# Editing a nanobody against a HicB family antitoxin

The target was a type II toxin-antitoxin system HicB family antitoxin from the FCB group.

Target sequence, possibly a single domain: MYKYPMQLYWSEDDDAFIVEVPDLPGCAADGPTPEEAVKEAQAAIDRWLWVAREEGWKIPECSSRPLQTAS

Starting nanobody, numbered sequentially: QVKLEESGGGLVQAGGSLRLSCAASERLFHNYDMAWFRQAPGAEREFVAVIIWIPPKTYYADSVKGRFTISRDNAKVTVYLQMNNLKREDTAVYFCAVIPLGEDPLNEEEYDYWGQGTQVTVSS

Predicted complex (target, then binder):
């Protein structure tokens, strides 16, 4: 299970829910419901990482860490 | 419910070129990659090329590298296969196919939707 943060929102232009994965440049998915869009986003992460391994790219770190130390 | 229709096949002399097209019945969003496979008479169907949407990458079978180019229109409705310097060995029925993300794009068994195929015949 991936721990990359996701941004879920409704897009009027696409008439669909969009999930974007900011830590993976360009990685996004869509669906007619929030649940389906998140499911498709996990598949999009799988493909992005598959390409990264094929190309020998460094796997981006997850940005999902909670706020630290500023308190 | 994606339907795929190939076109552009035909008879061509060795050394010639053809451009195959595959139109999807509806816009493909981020959820699919598109590929070409081919099957010669008496042979198993084989991978030719795939275009990965995100991140944008293309992959080719060794037998066609440098001669074939896969591309996709901006609307994500049509995929093309530009075939240059054609050889007799390229004679086959060419199939367009789409695969949901998350599967192995090089594995024929993972592809959900297939076109009917278009014949390419290369004469010597």
């Amino acid at each position: 299970m991936y721990k990359y943060p996701m941004q879920l929102y409704w897009s009027e232009d696409d008439d669909a829910f969009i999930v974007e994965v900011p830590d993976l440049p360009g990685c996004a998915a869509d669906g007619p419901t929030p649940e389906e869009a998140v499911k498709e986003a996990q598949a999009a992460i799988d493909r992005w990482l598959w390409v990264a391994r094929e190309e020998g790219w460094k796997i981006p770190e997850c940005s999902s860490r909670p706020l630290q130390t500023a308190s | 419910q994606v339907k795929l229709e190939e076109s552009g096949g035909g008879l061509v002399q060795a050394g010639g070129s053809l451009r195959l097209s595959c139109a999807a019945s509806e816009r493909l969003f981020h959820n699919y990659d598109m590929a070409w496979f081919r099957q010669a008479p008496g042979a198993e169907r084989e991978f030719v090329a795939v275009i990965i949407w995100i991140p944008p990458k293309t992959y080719y079978a060794d037998s066609v590298k440098g001669r074939f180019t896969i591309s996709r229109d901006n609307a994500k409705v049509t995929v093309y296969l530009q075939m240059n310097n054609l050889k007799r060995e390229d004679t086959a029925v060419y199939f367009c196919a789409v695969i949901p993300l998350g599967e192995d794009p090089l594995n024929e068994e993972e592809y959900d939707y297939w076109g009917q195929g278009t014949q390419v015949t290369v004469s010597s």

All structures here were modelled, so read every effect on binding as a prediction rather than a measurement.

## CDR2 and CDR3 along the target helix

Round 1 introduced P55W in the binder's CDR2 and P105E in its CDR3. Put simply, the variant was predicted to stick far less tightly than the starting design, which remained the template. P55 had nestled against target W48, V51 and W57, and P105 against target R47 and W50. The variant had no reliable pose. Extra bulk at one site or a charge at the other could have been responsible.

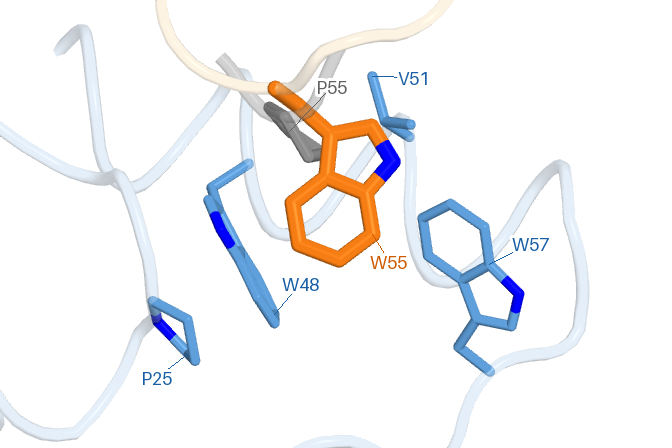
P55W beside target P25, W48, V51 and W57, with the old side chain gray, the new one orange and target residues blue. The close-ups each come from a single predicted structure, whose polar contacts are dashed; the text goes by what most predictions agree on, which may be fewer bonds.

Round 2 paired Y59F with P105S, and the computed verdict for binding was impairment. In CDR2, Y59 had rested on target W50 and E54 and hydrogen-bonded to E55. Phenylalanine lacks the tyrosine hydroxyl, and serine lacks proline's rigid, nonpolar ring. Either loss may have mattered, but the variant could not be placed with confidence.

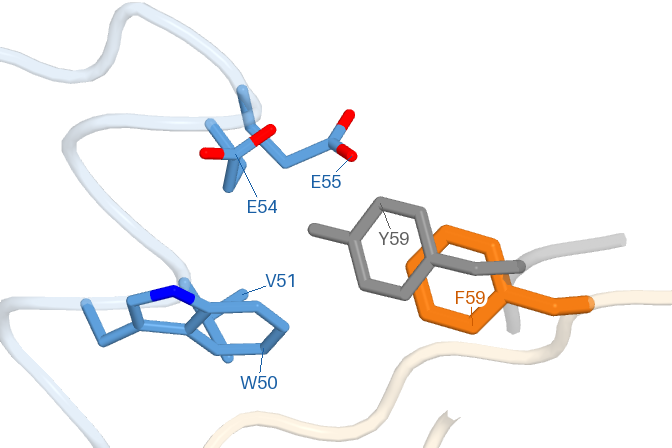
Y59F with target W50, V51, E54 and E55.

## CDR1 beside the target strand

Round 3 tried F29K, for which predicted binding stayed about the same. F29 had leaned on target D30, whereas the lysine found no lasting partner, despite its complementary charge. The original contact apparently contributed little. The template kept F29.

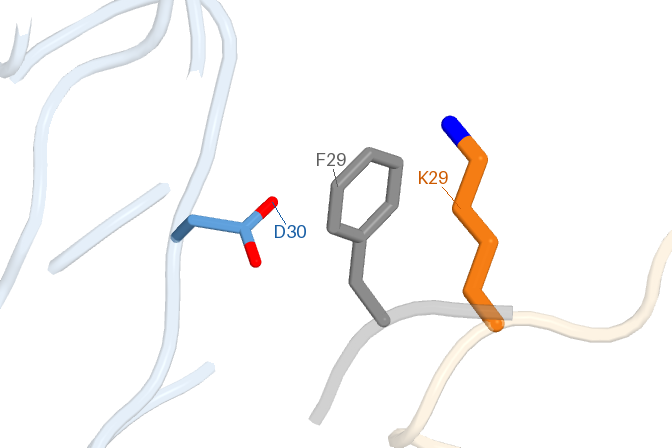
F29K near target D30.

## The helix face from target A43 to E55

After P105Y in round 4, the binder was predicted to bind more loosely. The proline's fit against target R47 and W50 gave way to an uncertain pose. As a lone edit, this suggested that the site needed proline's compact shape, its backbone restraint, or both.

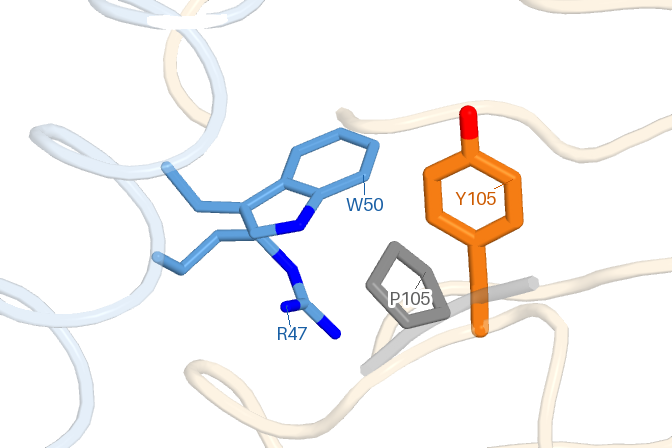
P105Y overlaid on the template's pose, with target R47 and W50.

With G102P in place in round 5, the binder was predicted to underperform the template. G102 in CDR3 had formed a backbone-to-backbone hydrogen bond with target A43, and no convincing pose emerged after the edit. Proline has no amide hydrogen to donate and restricts how a loop can turn, either of which could explain the loss.

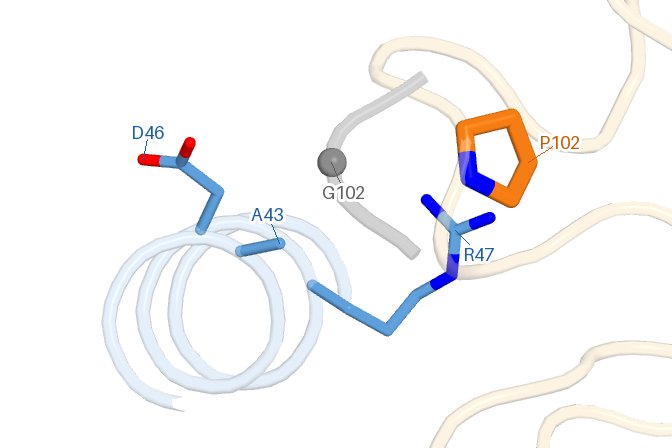
G102P overlaid on the template's pose, with target A43, D46 and R47.

Round 6 tested P55I. Judged against the template, its modelled hold was neither firmer nor looser. Isoleucine covered the same target residues as proline: W48, V51 and W57. Binder D33 also gained packing against target R47, and binder I54 against A44 and R47, to no net benefit. The patch seemed to accept another moderately sized nonpolar residue, but P55 stayed.

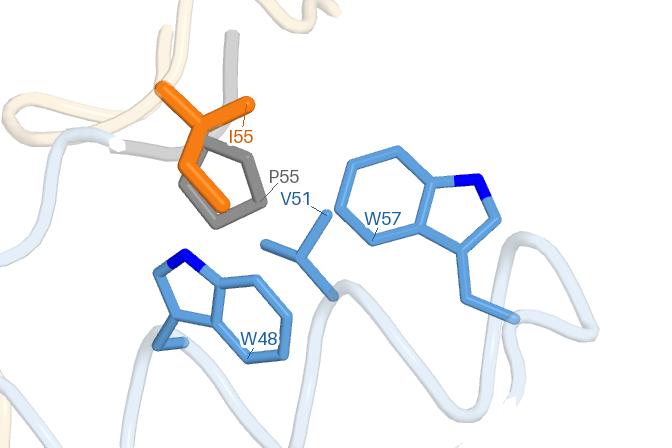
P55I among target W48, V51 and W57.

Round 7 combined I52F and Y59W in CDR2. In short, they made the binder stick less tightly in the prediction. I52 had lain against target R47 and V51, and Y59 had engaged W50, E54 and E55. Both replacements were larger and may have crowded the helix, although there was no dependable pose to confirm it.

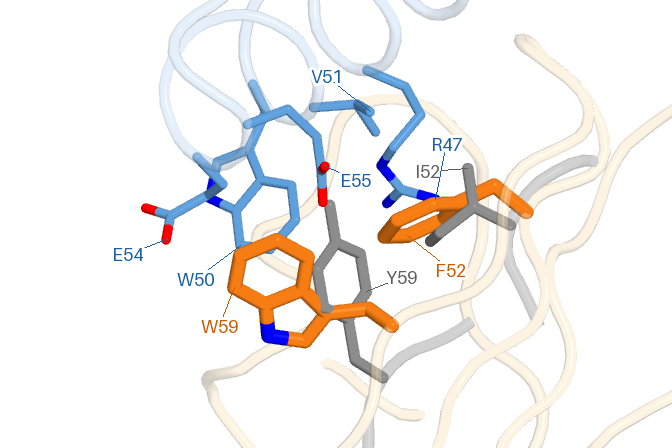
I52F and Y59W with target R47, W50, V51, E54 and E55.

When round 8 introduced I99V and G102P, the predicted verdict was weaker binding. I99 in CDR3 had only grazed target R47, while G102 had bonded to the backbone of A43. The variant's placement was again uncertain. G102P had already hurt by itself, so this said little about valine.

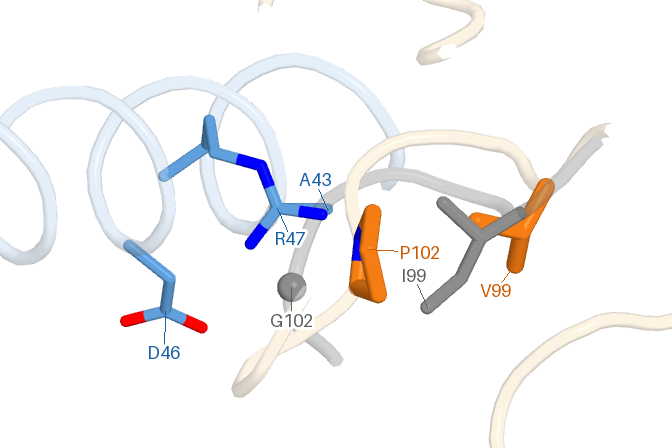
I99V and G102P overlaid on the template's pose, with target A43, D46 and R47.

For the L106Y variant of round 9, computed binding improved, and it became the template. Tyrosine kept the contact that this CDR3 leucine had made with target W50, and an aromatic ring plausibly suited the flat indole better. Elsewhere, binder H30 settled against target D30, and the backbone of binder P100 gained a hydrogen bond to target R47, so some of the benefit may have been indirect.

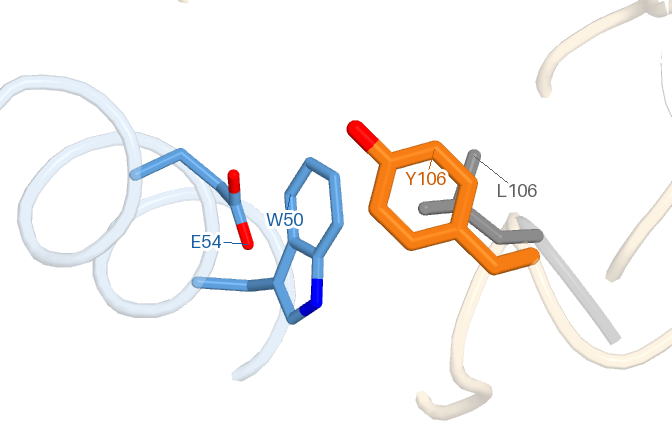
L106Y with target W50 and E54.

## The loops around target D30, D46 and R47

Round 10 brought N31R in CDR1 and P100G in CDR3, after which the binder was expected to bind tighter. Both edits joined the template. N31 had only brushed target D30 and E40, but the longer, positive arginine formed a salt bridge with D30. G100 preserved the backbone hydrogen bond to target R47.

Next door, binder L101 traded its packing on R47 for a backbone-to-backbone hydrogen bond, perhaps because glycine let the loop relax. Binder H30 lost its contact with target D30. Neither edit could take the credit alone.

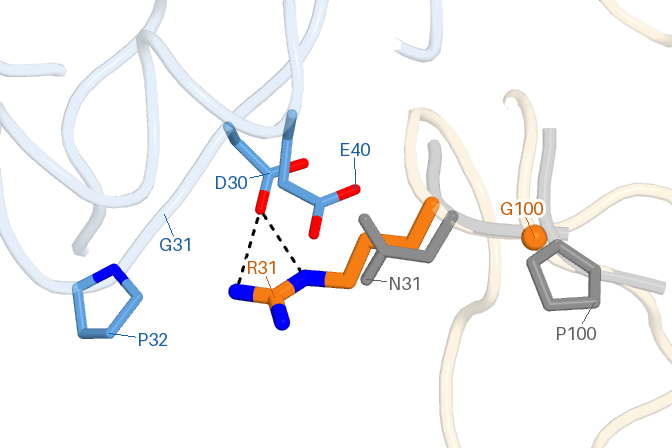
N31R and P100G with target D30, G31, P32 and E40.

With D33V and Y59I in round 11, the binder was predicted to fall far short of the template. D33 in CDR1 had formed a salt bridge with target R47, and Y59 had combined packing on W50 and E54 with a hydrogen bond to E55. No trustworthy pose remained. Aliphatic side chains can supply neither polar interaction, which probably contributed to the drop.

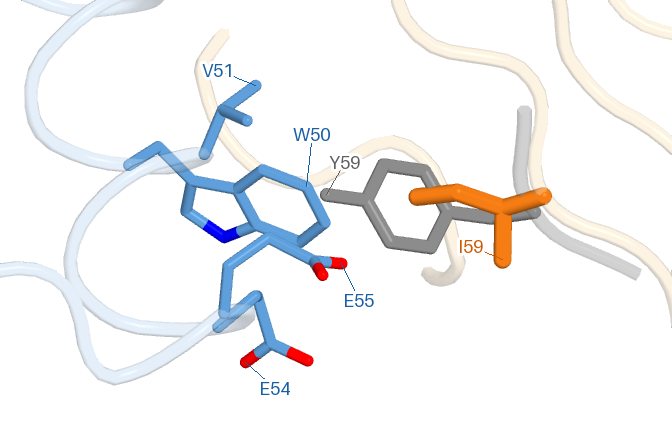
Y59I with target W50, V51, E54 and E55.

Round 12 made two CDR3 edits, G102S and N107E. Compared with the template, the computed hold was far looser. G102 had by then only skimmed target A43 and D46, and serine hydrogen-bonded to R47 instead. Position 107 had no stable contact before or after.

The whole pose shifted. Binder F29 met target G31 and P32, and binder D33 packed against R47. Meanwhile, binder L101 lost its packing on target A44, and both L101 and E103 lost their backbone bonds to R47. The new contacts apparently could not replace that network.

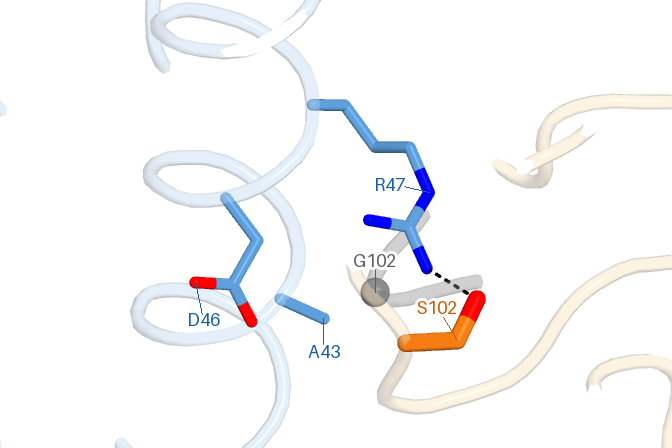
G102S with target A43, D46 and R47.

Round 13 combined H30R in CDR1 with E103D in CDR3. Simply put, the binder was expected to stick less tightly. H30 had been lying against target A28 and A29, while arginine formed a salt bridge with target D14. D103 retained the backbone bond to target R47, but binder L101 lost its own. The added salt bridge may have been worth less than the interactions given up.

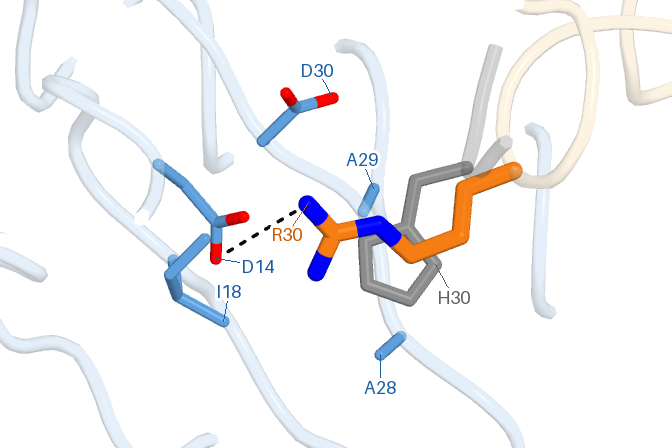
H30R with target D14, I18, A28, A29 and D30.

For P56E and G102S in round 14, the modelled verdict was impaired binding. Serine turned glycine's light touch on target A43 and D46 into fuller packing, and position 56 in CDR2 had no persistent contact either way. The contacts did not explain the decline, though extra negative charge may have been unwelcome near this acidic target.

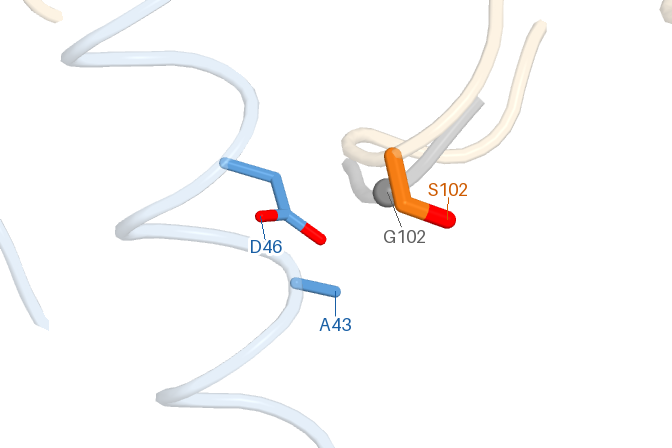
G102S beside target A43 and D46.

Round 15 paired W53R with G102S. Binding was predicted to improve, and both edits were carried forward. Where glycine had made only glancing contact, serine packed against target D46 and hydrogen-bonded to it. Binder L101 also regained its packing on target R47. Neither residue at CDR2 position 53 touched the target consistently.

G102S had thus lost twice alongside a new glutamate and won alongside a new arginine. Overall charge may have mattered, as may the bond to D46, but serine was never tested alone.

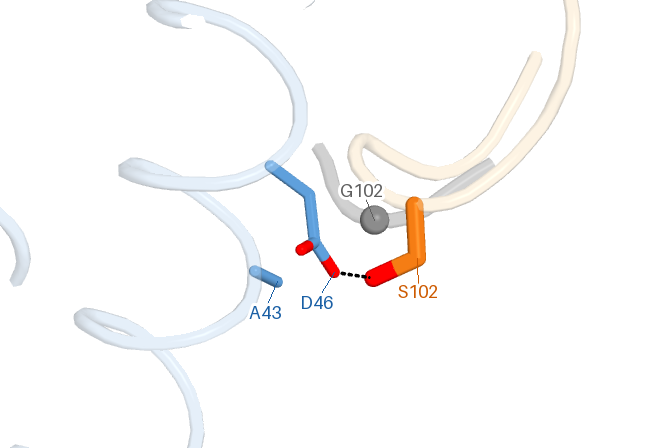
G102S with target A43 and D46.

Round 16 tried I54L and G100Q. Against the new template, the predicted grip was far looser. I54 in CDR2 had sat on target G26, and the backbone of G100 had bonded to target R47. The variant found no reliable pose. Since both proline and glycine had supported that bond, glutamine may simply have been too long, though leucine's different branching could also have hurt.

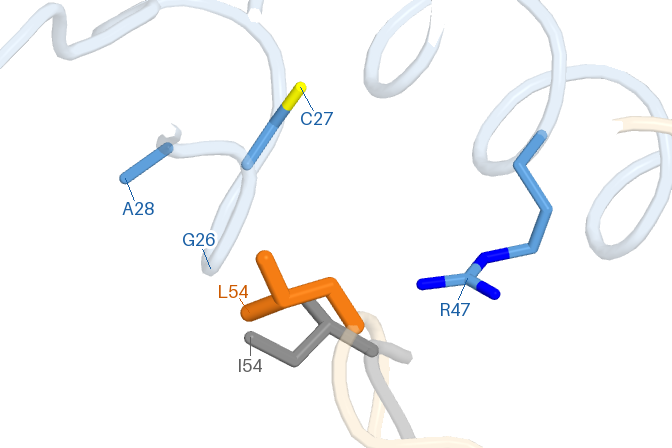
I54L with target G26, C27, A28 and R47.

Round 17 introduced R31G and L101V. In plain terms, the modelled binder stuck far less tightly. Glycine gave up the salt bridge and hydrogen bond to target D30, making a backbone bond to R47 instead. L101 had spanned target A43, A44 and R47 and bonded to the R47 backbone, but the shorter valine reached only A43. Binder I52 also lost target R47, and binder S102 lost D46. Shortening both side chains seemed to loosen several parts of the interface at once.

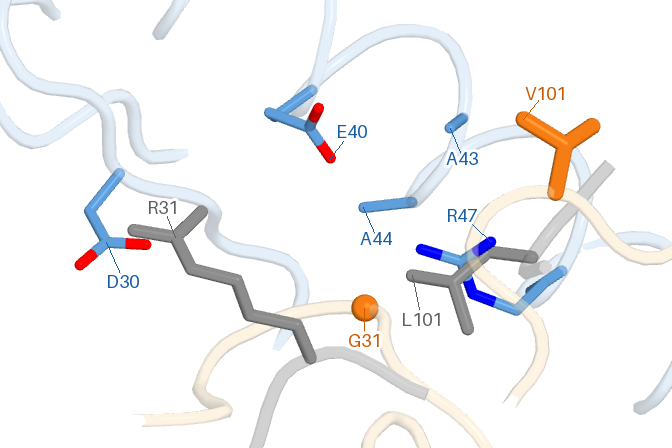
R31G and L101V with target D30, E40, A43, A44 and R47.

## CDR3 at target D46, W50 and E54

With S102G and Y106F introduced in round 18, the computed verdict was severe impairment. Glycine lost serine's packing and hydrogen bond at target D46. In the template, Y106 had covered target W50 and E54 and hydrogen-bonded to E54, whereas phenylalanine kept only W50. Binder L101 also lost its hold on target A44 and R47, although binder I99 gained packing on R47. The two hydroxyls plausibly helped seat CDR3, but their contributions could not be separated.

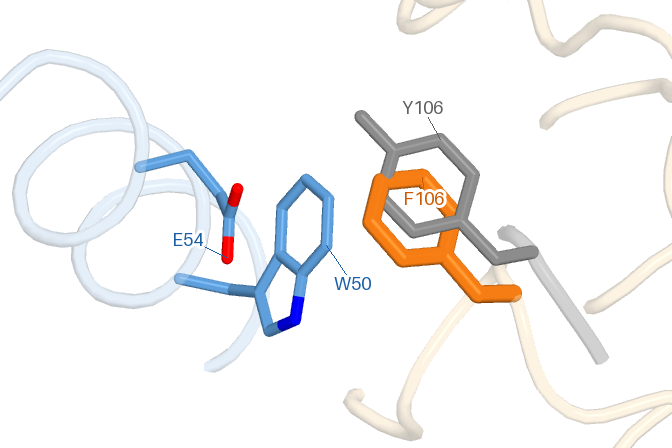
Y106F with target W50 and E54.

## The whole interface

The best design came from round 15 and carried N31R, W53R, P100G, G102S and L106Y. It was predicted to bind far better than the starting nanobody, with moderate confidence in its modelled interface.

Its sequence: QVKLEESGGGLVQAGGSLRLSCAASERLFHRYDMAWFRQAPGAEREFVAVIIRIPPKTYYADSVKGRFTISRDNAKVTVYLQMNNLKREDTAVYFCAVIGLSEDPYNEEEYDYWGQGTQVTVSS

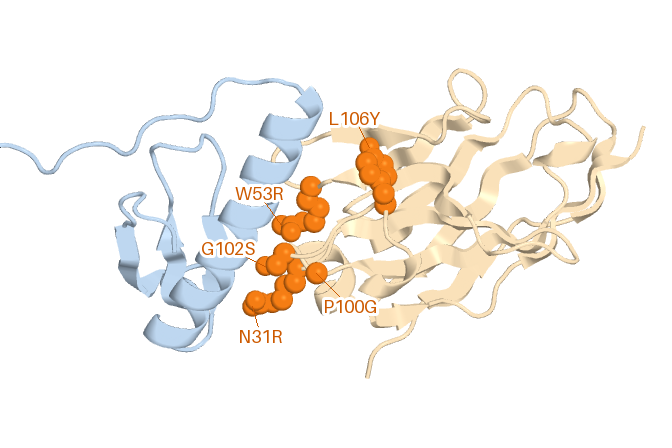
The final complex, with the target pale blue, the binder pale orange and side chains changed from the start as orange spheres.

The predictions favored a binder built around target R47, with a salt bridge from binder D33 and backbone hydrogen bonds from G100, L101 and E103. Nonpolar residues of modest size supplied the packing: binder I52 on target R47 and V51, I54 on G26, L101 on A43, A44 and R47, and P105 on R47 and W50. Proline or isoleucine at binder position 55 suited the patch formed by target W48, V51 and W57.

For the target's acidic residues, the favored partners were positive charges and hydroxyls: binder R31 for D30, S102 for D46, Y106 for E54, and K57 and Y59 for E55. Both tyrosines also lay against target W50, and L106Y was the only gain traced to a single edit.

The predictions argued most directly against proline at binder position 102 and tyrosine at 105. Paired edits also cautioned against bulkier residues at 52 or 100, tryptophan at 55, shorter side chains at 31 or 101, replacing D33 or either of those tyrosines, and adding glutamates.